Mutating a minibinder against a bacterial DUF1667 domain-containing protein

The target is a DUF1667 domain-containing protein from bacteria: MKKHEMICIVCPMSCHLEVDLDDQGQVLNVAGNACNRGDVYARKELTNPTRMLTSTVKILGAMYERLPVITSSDIPKGMMFEVMKALAHVEVVAPIKMNEVIIKNVCGLDVDIIASRSMERTH

The starting binder: DSPFERMARAMAIATMRSIEIIKEKYGDPYEDPNQKLGFEMEPDFERGIMHVTVLYNDGTEIEMTVPIEYEN

In silico complex, binder last:
Amino acid sequence: MKKHEMICIVCPMSCHLEVDLDDQGQVLNVAGNACNRGDVYARKELTNPTRMLTSTVKILGAMYERLPVITSSDIPKGMMFEVMKALAHVEVVAPIKMNEVIIKNVCGLDVDIIASRSMERTH
Amino acid sequence: DSPFERMARAMAIATMRSIEIIKEKYGDPYEDPNQKLGFEMEPDFERGIMHVTVLYNDGTEIEMTVPIEYEN
Repeated sequence: MKKHEMICIVCPMSCHLEVDLDDQGQVLNVAGNACNRGDVYARKELTNPTRMLTSTVKILGAMYERLPVITSSDIPKGMMFEVMKALAHVEVVAPIKMNEVIIKNVCGLDVDIIASRSMERTH
Repeated sequence: DSPFERMARAMAIATMRSIEIIKEKYGDPYEDPNQKLGFEMEPDFERGIMHVTVLYNDGTEIEMTVPIEYEN
């Protein structure tokens, strides 16, 4: 049995987690999490590392030229460049609201690309 | 706002600040219409900083830090 310490990054609470692993790398226990999302985070990070990806897409009619976007949930680390490729030629038109879906099921994942801020139409 | 929405806002702000830094140090990456940037972020809430890894098409990575900011 191994003990592994990590910081949960799911929310601003930054829970200090302690994870017990068996000899095969399976998670036996997670402690220190203030919510169930910390438990889920620890188990995934140690067995199947995934990450949130942020990027931008081109936007027309807004005060800025780029709209920040984020994945609706974690993606496998090996998919980051495929998702970046899918975003390269995406163009949207203001107004856009925060959480608006820009790409549904990006790259065949059960993950959407959503706007991470609102942008109003200025012209 | 949920904790997820607050974090998404902080990441959006950090993305835009990272692009400003990139433009100043390396030139405007979006002058190339085929250039795409990805941003991987790890917050350090104790220090109030966001660790940002900027990913370029060719696999180049640039690391920087920006303050953690929430939308006003």

All structures and binding outcomes here are computer predictions, not measurements.

Step 1. With Y56->A on the binder's second strand, predicted binding improves greatly. Either side chain only grazes target F81 and M84, so local contacts don't explain the gain. Removing the ring may let the binder settle differently: it shifts, bringing its helix residues M7 and M11 against target M52, while its E5 and A12 lose contacts. This becomes the current lead.

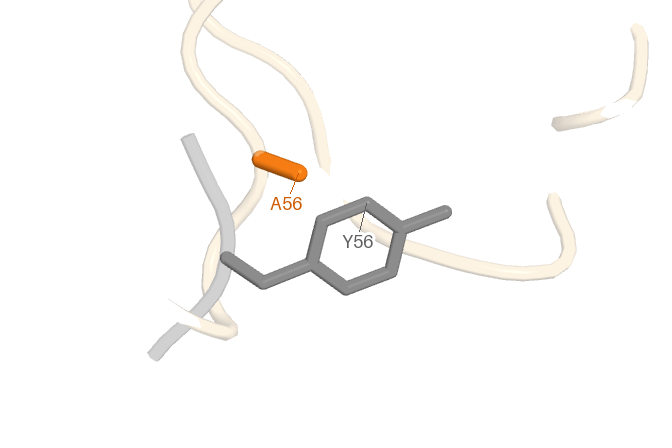
Y56->A, with no target residue near enough to draw; in close-ups, old side chains are gray, new ones orange and target residues blue. Dashes in these pictures mark polar contacts in a single prediction; the text counts only contacts that most of the models share.

Step 2. Computationally, the binder carrying M41->H, D44->P and R47->E binds far less favorably than the lead. H41 rests on target T54 and P44 reaches target I9, but the backbone hydrogen bond between position 41 and target M52 disappears. Disturbed pairing along the first strand is a plausible cause.

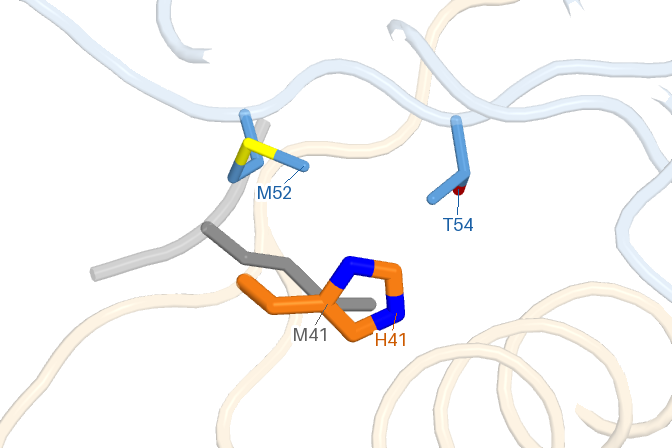
M41->H with target M52 and T54.

Step 3. With L37->Y, G38->F and E40->V, modelled binding appears greatly diminished. In the lead, L37's backbone bonds to target S55 and E40 forms a salt bridge with target K77. The variant has no reliable placement, so crowding of the target's strand by the new rings is only a guess.

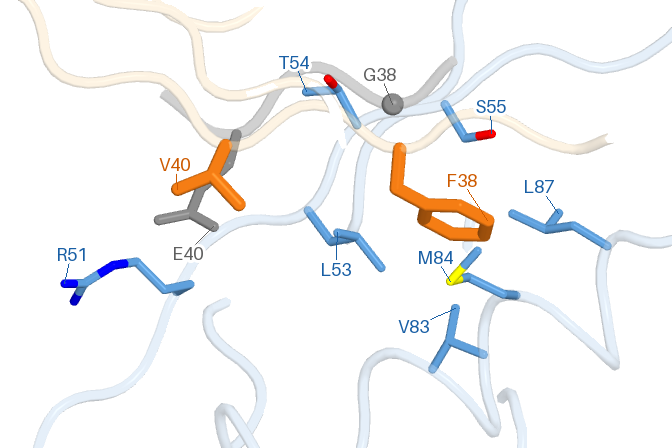
E40->V and G38->F with target R51, L53, T54, S55 and M84.

Step 4. For F4->L, E42->P and E46->R, predicted affinity falls sharply, again without a trustworthy pose. These replace a ring lying on target M52, S72 and I114, a salt bridge partner of target R51, and a contact with target P12. Proline also tends to disrupt strands, but no single culprit is isolated.

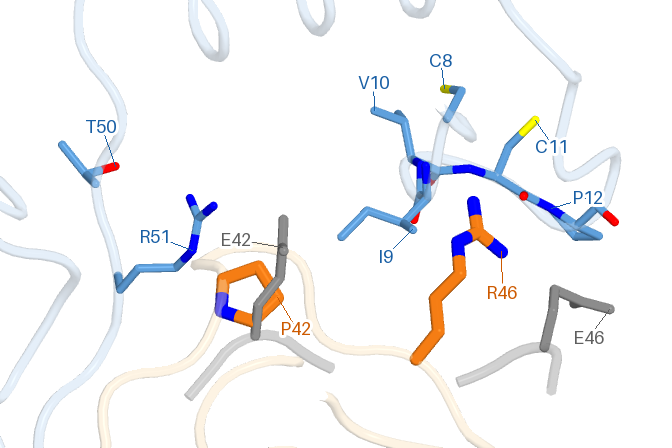
E42->P and E46->R laid onto the lead's pose, near target I9, P12 and R51.

Step 5. Binding with F4->Y, E40->H and R47->I is predicted to worsen greatly. Y4 keeps none of phenylalanine's packing, and H40 touches target R51 but lacks the salt bridge to target K77. I47 makes no lasting contact, and the binder shifts.

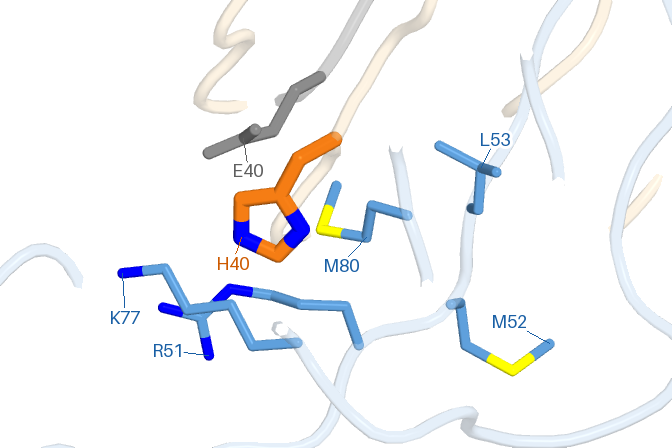
E40->H with target R51, K77 and M80.

Step 6. The binder carrying E40->F alone is computed to bind much less favorably. The ring lies against target R51 and M80, but the salt bridge to target K77 goes, as do several helix contacts. Both lost charge and added bulk could contribute.

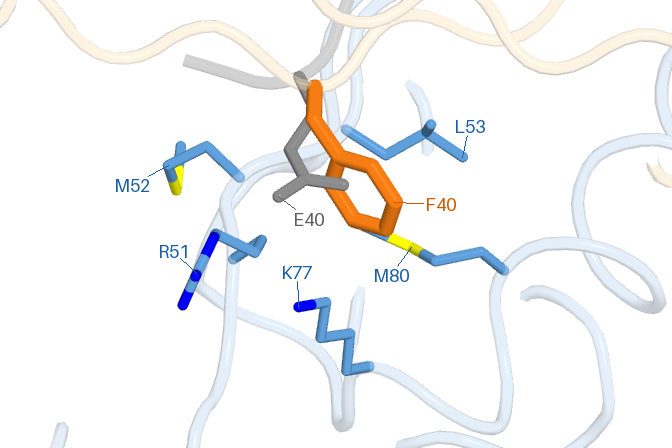
E40->F with target R51, K77 and M80.

Step 7. With K36->D, E40->I and N57->M, predicted binding appears enhanced. Loop residue K36 sits beside the equally positive target R66, and aspartate turns that repulsion into a salt bridge. M57 adds packing against target M84 and K85, while I40 retains target R51 and M80 but gives up the salt bridge. The binder shifts, restoring its E5 and A12 contacts. The loop changes may be compensating for I40, though their effects can't be separated. All three carry forward.

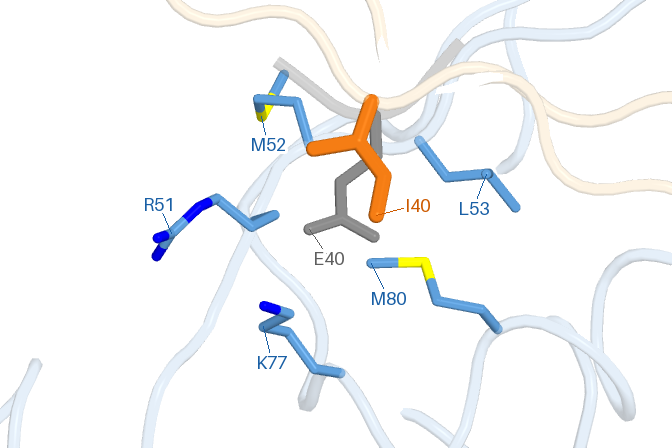
E40->I with target R51, K77 and M80.

Step 8. For M16->Y, L37->S and A56->Y, expected affinity drops below the new lead's. Y16 adds contact with target Y64 and a hydrogen bond to the backbone of target R66, and S37 keeps its backbone bond. These contacts don't explain the loss, but step 1 makes the restored Y56 a suspect.

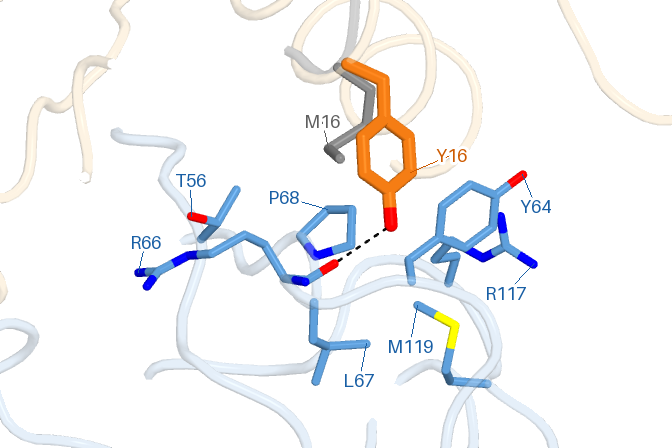
M16->Y with target Y64, R66 and P68.

Step 9. With I40->F, predicted binding worsens, although the ring reaches target K77 as well as R51 and M80. Phenylalanine has now lost to both glutamate and isoleucine, suggesting that its shape or bulk suits this site poorly.

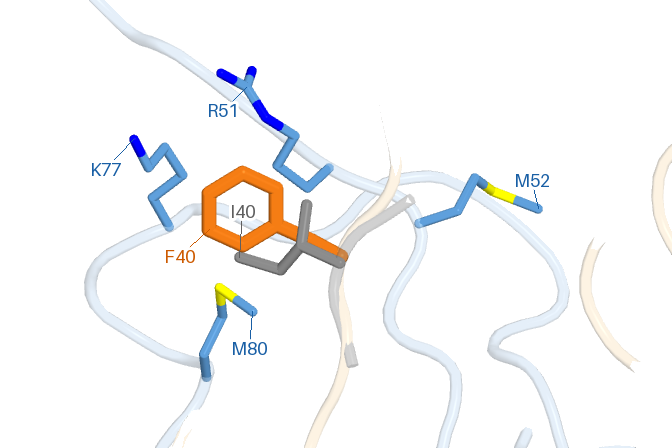
I40->F with target R51, K77 and M80.

Step 10. Computationally, the binder carrying A8->T, Y30->L and D36->N binds less favorably. N36 finds new hydrogen bonds but gives up the salt bridge to target R66, and L30 cannot make tyrosine's hydrogen bond to target T56. T8 trades target I70 for M98 and S116. The loop's losses may outweigh its gains.

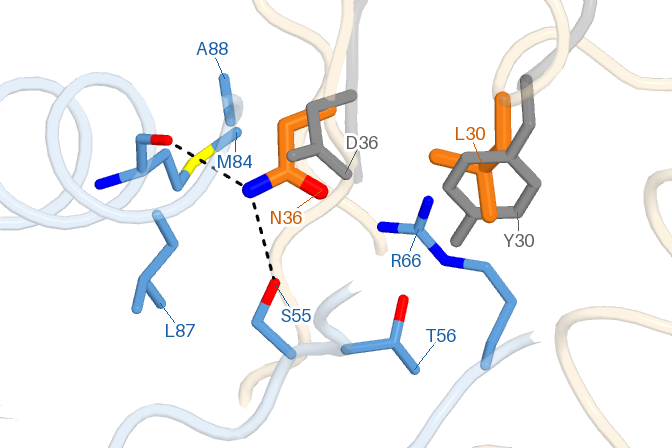
D36->N and Y30->L with target S55, T56, R66 and M84.

Step 11. With F39->V, modelled binding appears greatly diminished. Backbone pairing with target T54 survives, but valine doesn't reproduce the ring's packing over target T54 and S55. Since this is a single mutation, it is good evidence that the side chain matters here.

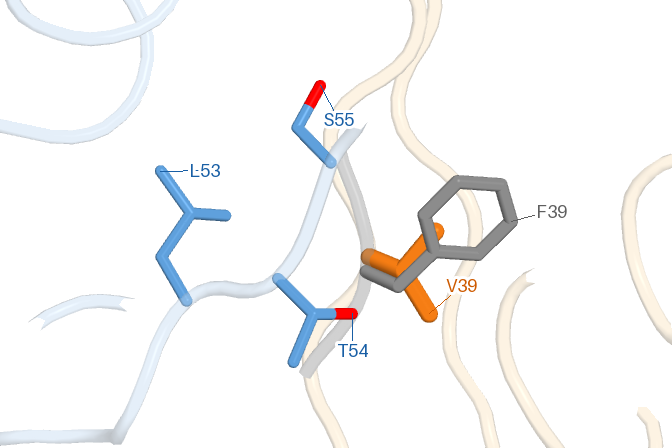
F39->V with target L53, T54 and S55.

Step 12. For M16->E, Y30->F and F45->E, predicted affinity decreases. E16 gains a salt bridge to target R117, but F30 lacks the hydroxyl that bonds to target T56, and E45 lets go of target P12. The new charge pair apparently isn't enough.

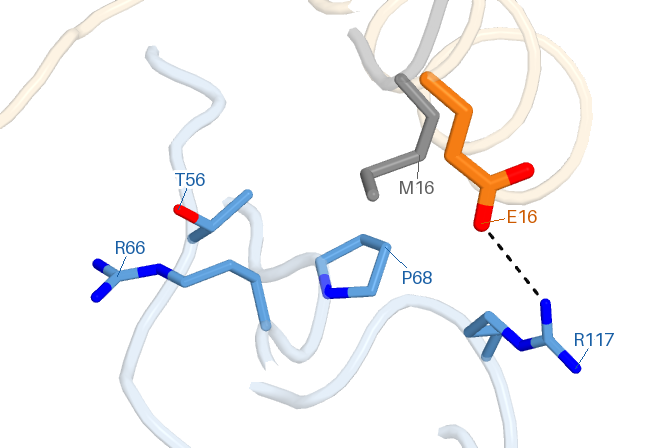
M16->E with target P68 and R117.

Step 13. Binding with A12->I, L37->M and I40->V is expected to worsen. M37 and V40 keep their predecessors' partners. In the helix, I12 loses target P68, E5 loses its bond to target N99, and M11 moves from target T54 and I70 to M52. A larger residue at 12 may displace the helix.

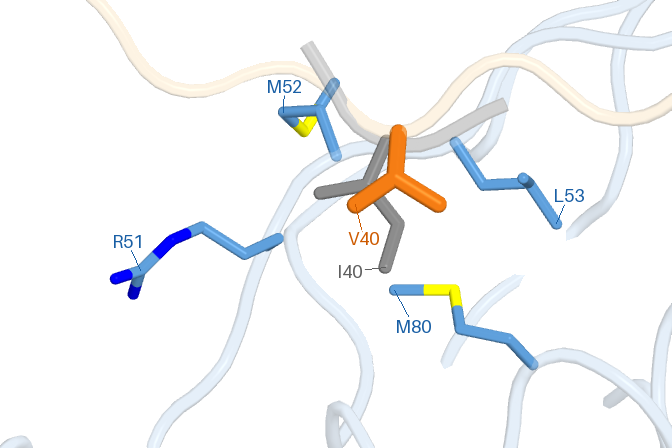
I40->V with target R51 and M80.

Step 14. The binder carrying M11->T, M16->Y and Y30->V is computed to bind less favorably. Y16 makes the same extra contacts as in step 8, but T11 falls short of target T54, and V30 loses target T56 and R66. Binder T15 also loses its hydrogen bond. The shorter side chains probably cost more than Y16 offers.

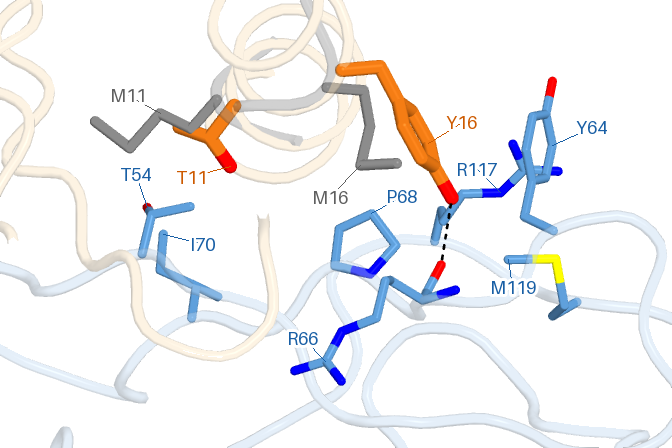
M16->Y and M11->T with target T54, Y64, R66, P68 and I70.

Step 15. With A10->I, M41->Q and E46->D, predicted binding appears enhanced. Where methionine only brushes target T54, glutamine's polar amide can hydrogen-bond to it. I10 and D46 make no lasting target contact, so Q41 is the likeliest contributor, though it isn't tested alone. Binder F45 leaves target P12. All three mutations join the current lead.

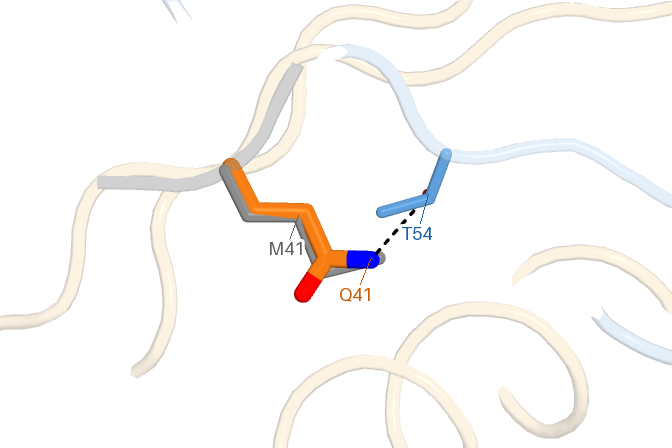
M41->Q with target T54.

Step 16. For F4->Y, E5->N and R9->L, predicted affinity drops steeply. N5 still bonds to target N99 and L9 still meets target M98. Y4, however, loses target M52 and I114, and A8 leaves target I70. Together with step 5, this hints that a hydroxyl fits this mostly nonpolar patch poorly.

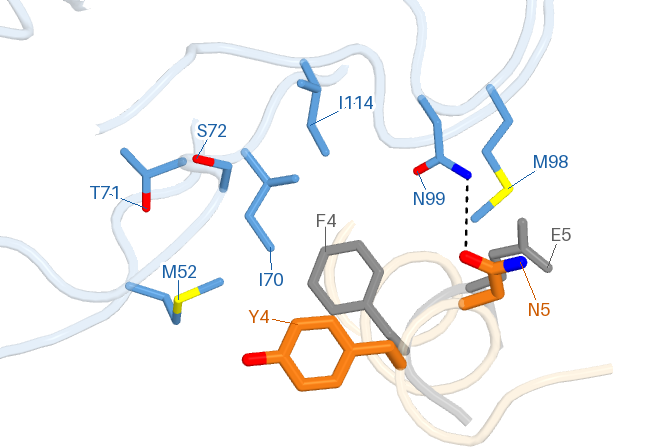
F4->Y and E5->N with target M52, S72, N99 and I114.

Step 17. With G59->M on the third strand, predicted binding holds. Methionine settles against target F81, which glycine hardly reaches, but the contact brings no clear benefit. The lead keeps G59.

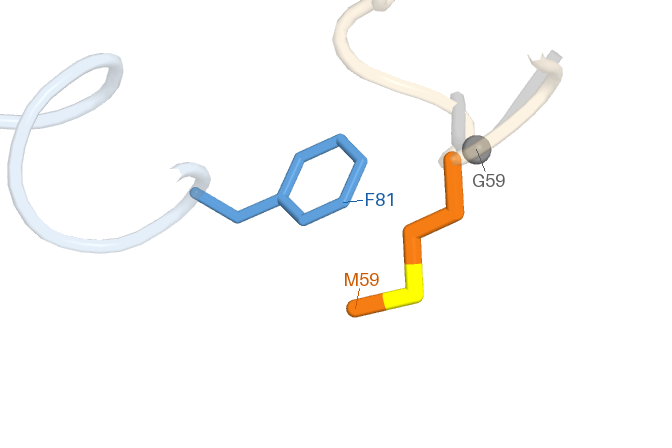
G59->M with target F81.

Step 18. Computationally, the binder carrying F4->L binds less favorably. Leucine fails to hold target M52, S72 and I114, and A8 again leaves target I70. Being hydrophobic seems insufficient without the ring's reach and shape.

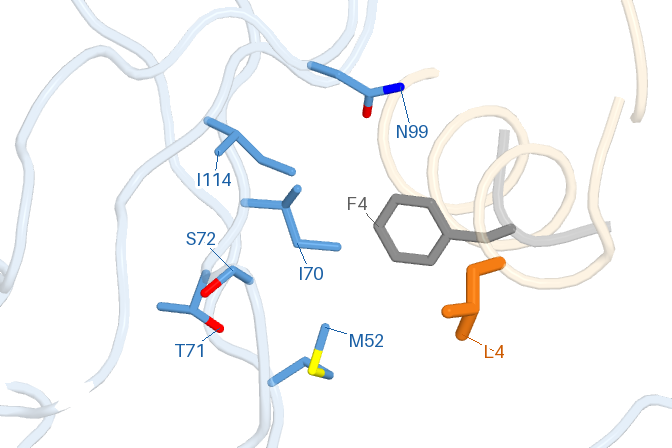
F4->L with target M52, I70, S72 and I114.

Step 19. With R9->K, modelled binding appears essentially unaffected. Both side chains lie against target M98, probably through their similar hydrocarbon stems. The lead keeps R9.

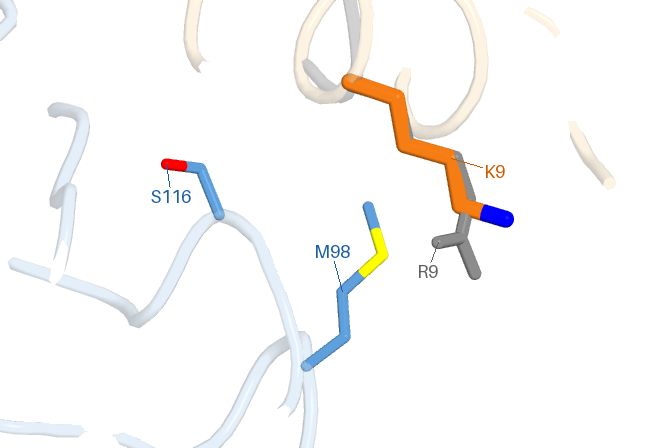
R9->K with target M98 and S116.

The best design is the lead from step 15, which carries A10->I, K36->D, E40->I, M41->Q, E46->D, Y56->A and N57->M. It has a confidently modelled interface and is predicted to bind far better than the starting binder.

Its sequence: DSPFERMARIMAIATMRSIEIIKEKYGDPYEDPNQDLGFIQEPDFDRGIMHVTVLAMDGTEIEMTVPIEYEN

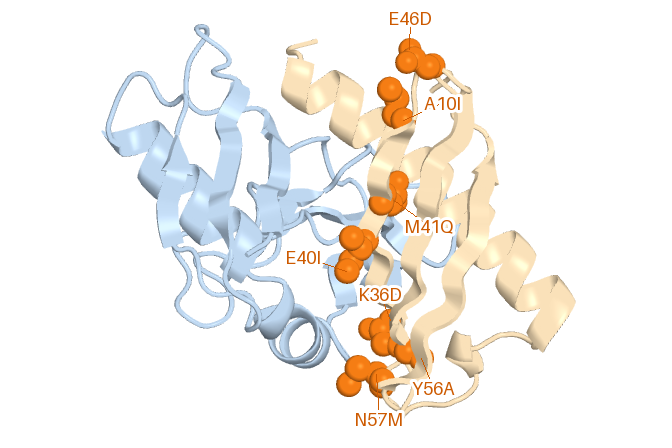
The final complex, with the target pale blue, the binder pale orange and the mutated side chains as orange spheres.

The predictions favor a binder that lays a strand along target T54 and S55, held by backbone bonds from positions 37 and 39, with a helix packed alongside. The clearest side-chain preferences are phenylalanine at 39, over that target strand, and phenylalanine at 4, against target M52, S72 and I114. Alanine is also strongly favored over tyrosine at 56.

Less certainly, because the evidence comes from combined mutations, they favor an acid at 36 facing target R66, tyrosine at 30 bonding to target T56, glutamine at 41 bonding to target T54, methionine at 57 on target M84 and K85, and a small residue at 12. Isoleucine is accommodated at 40, beside target R51 and M80. The predictions argue against phenylalanine at 40, smaller aliphatic residues at 4 or 39 and, more tentatively, tyrosine at 4, positive charge at 36 and proline in the first strand.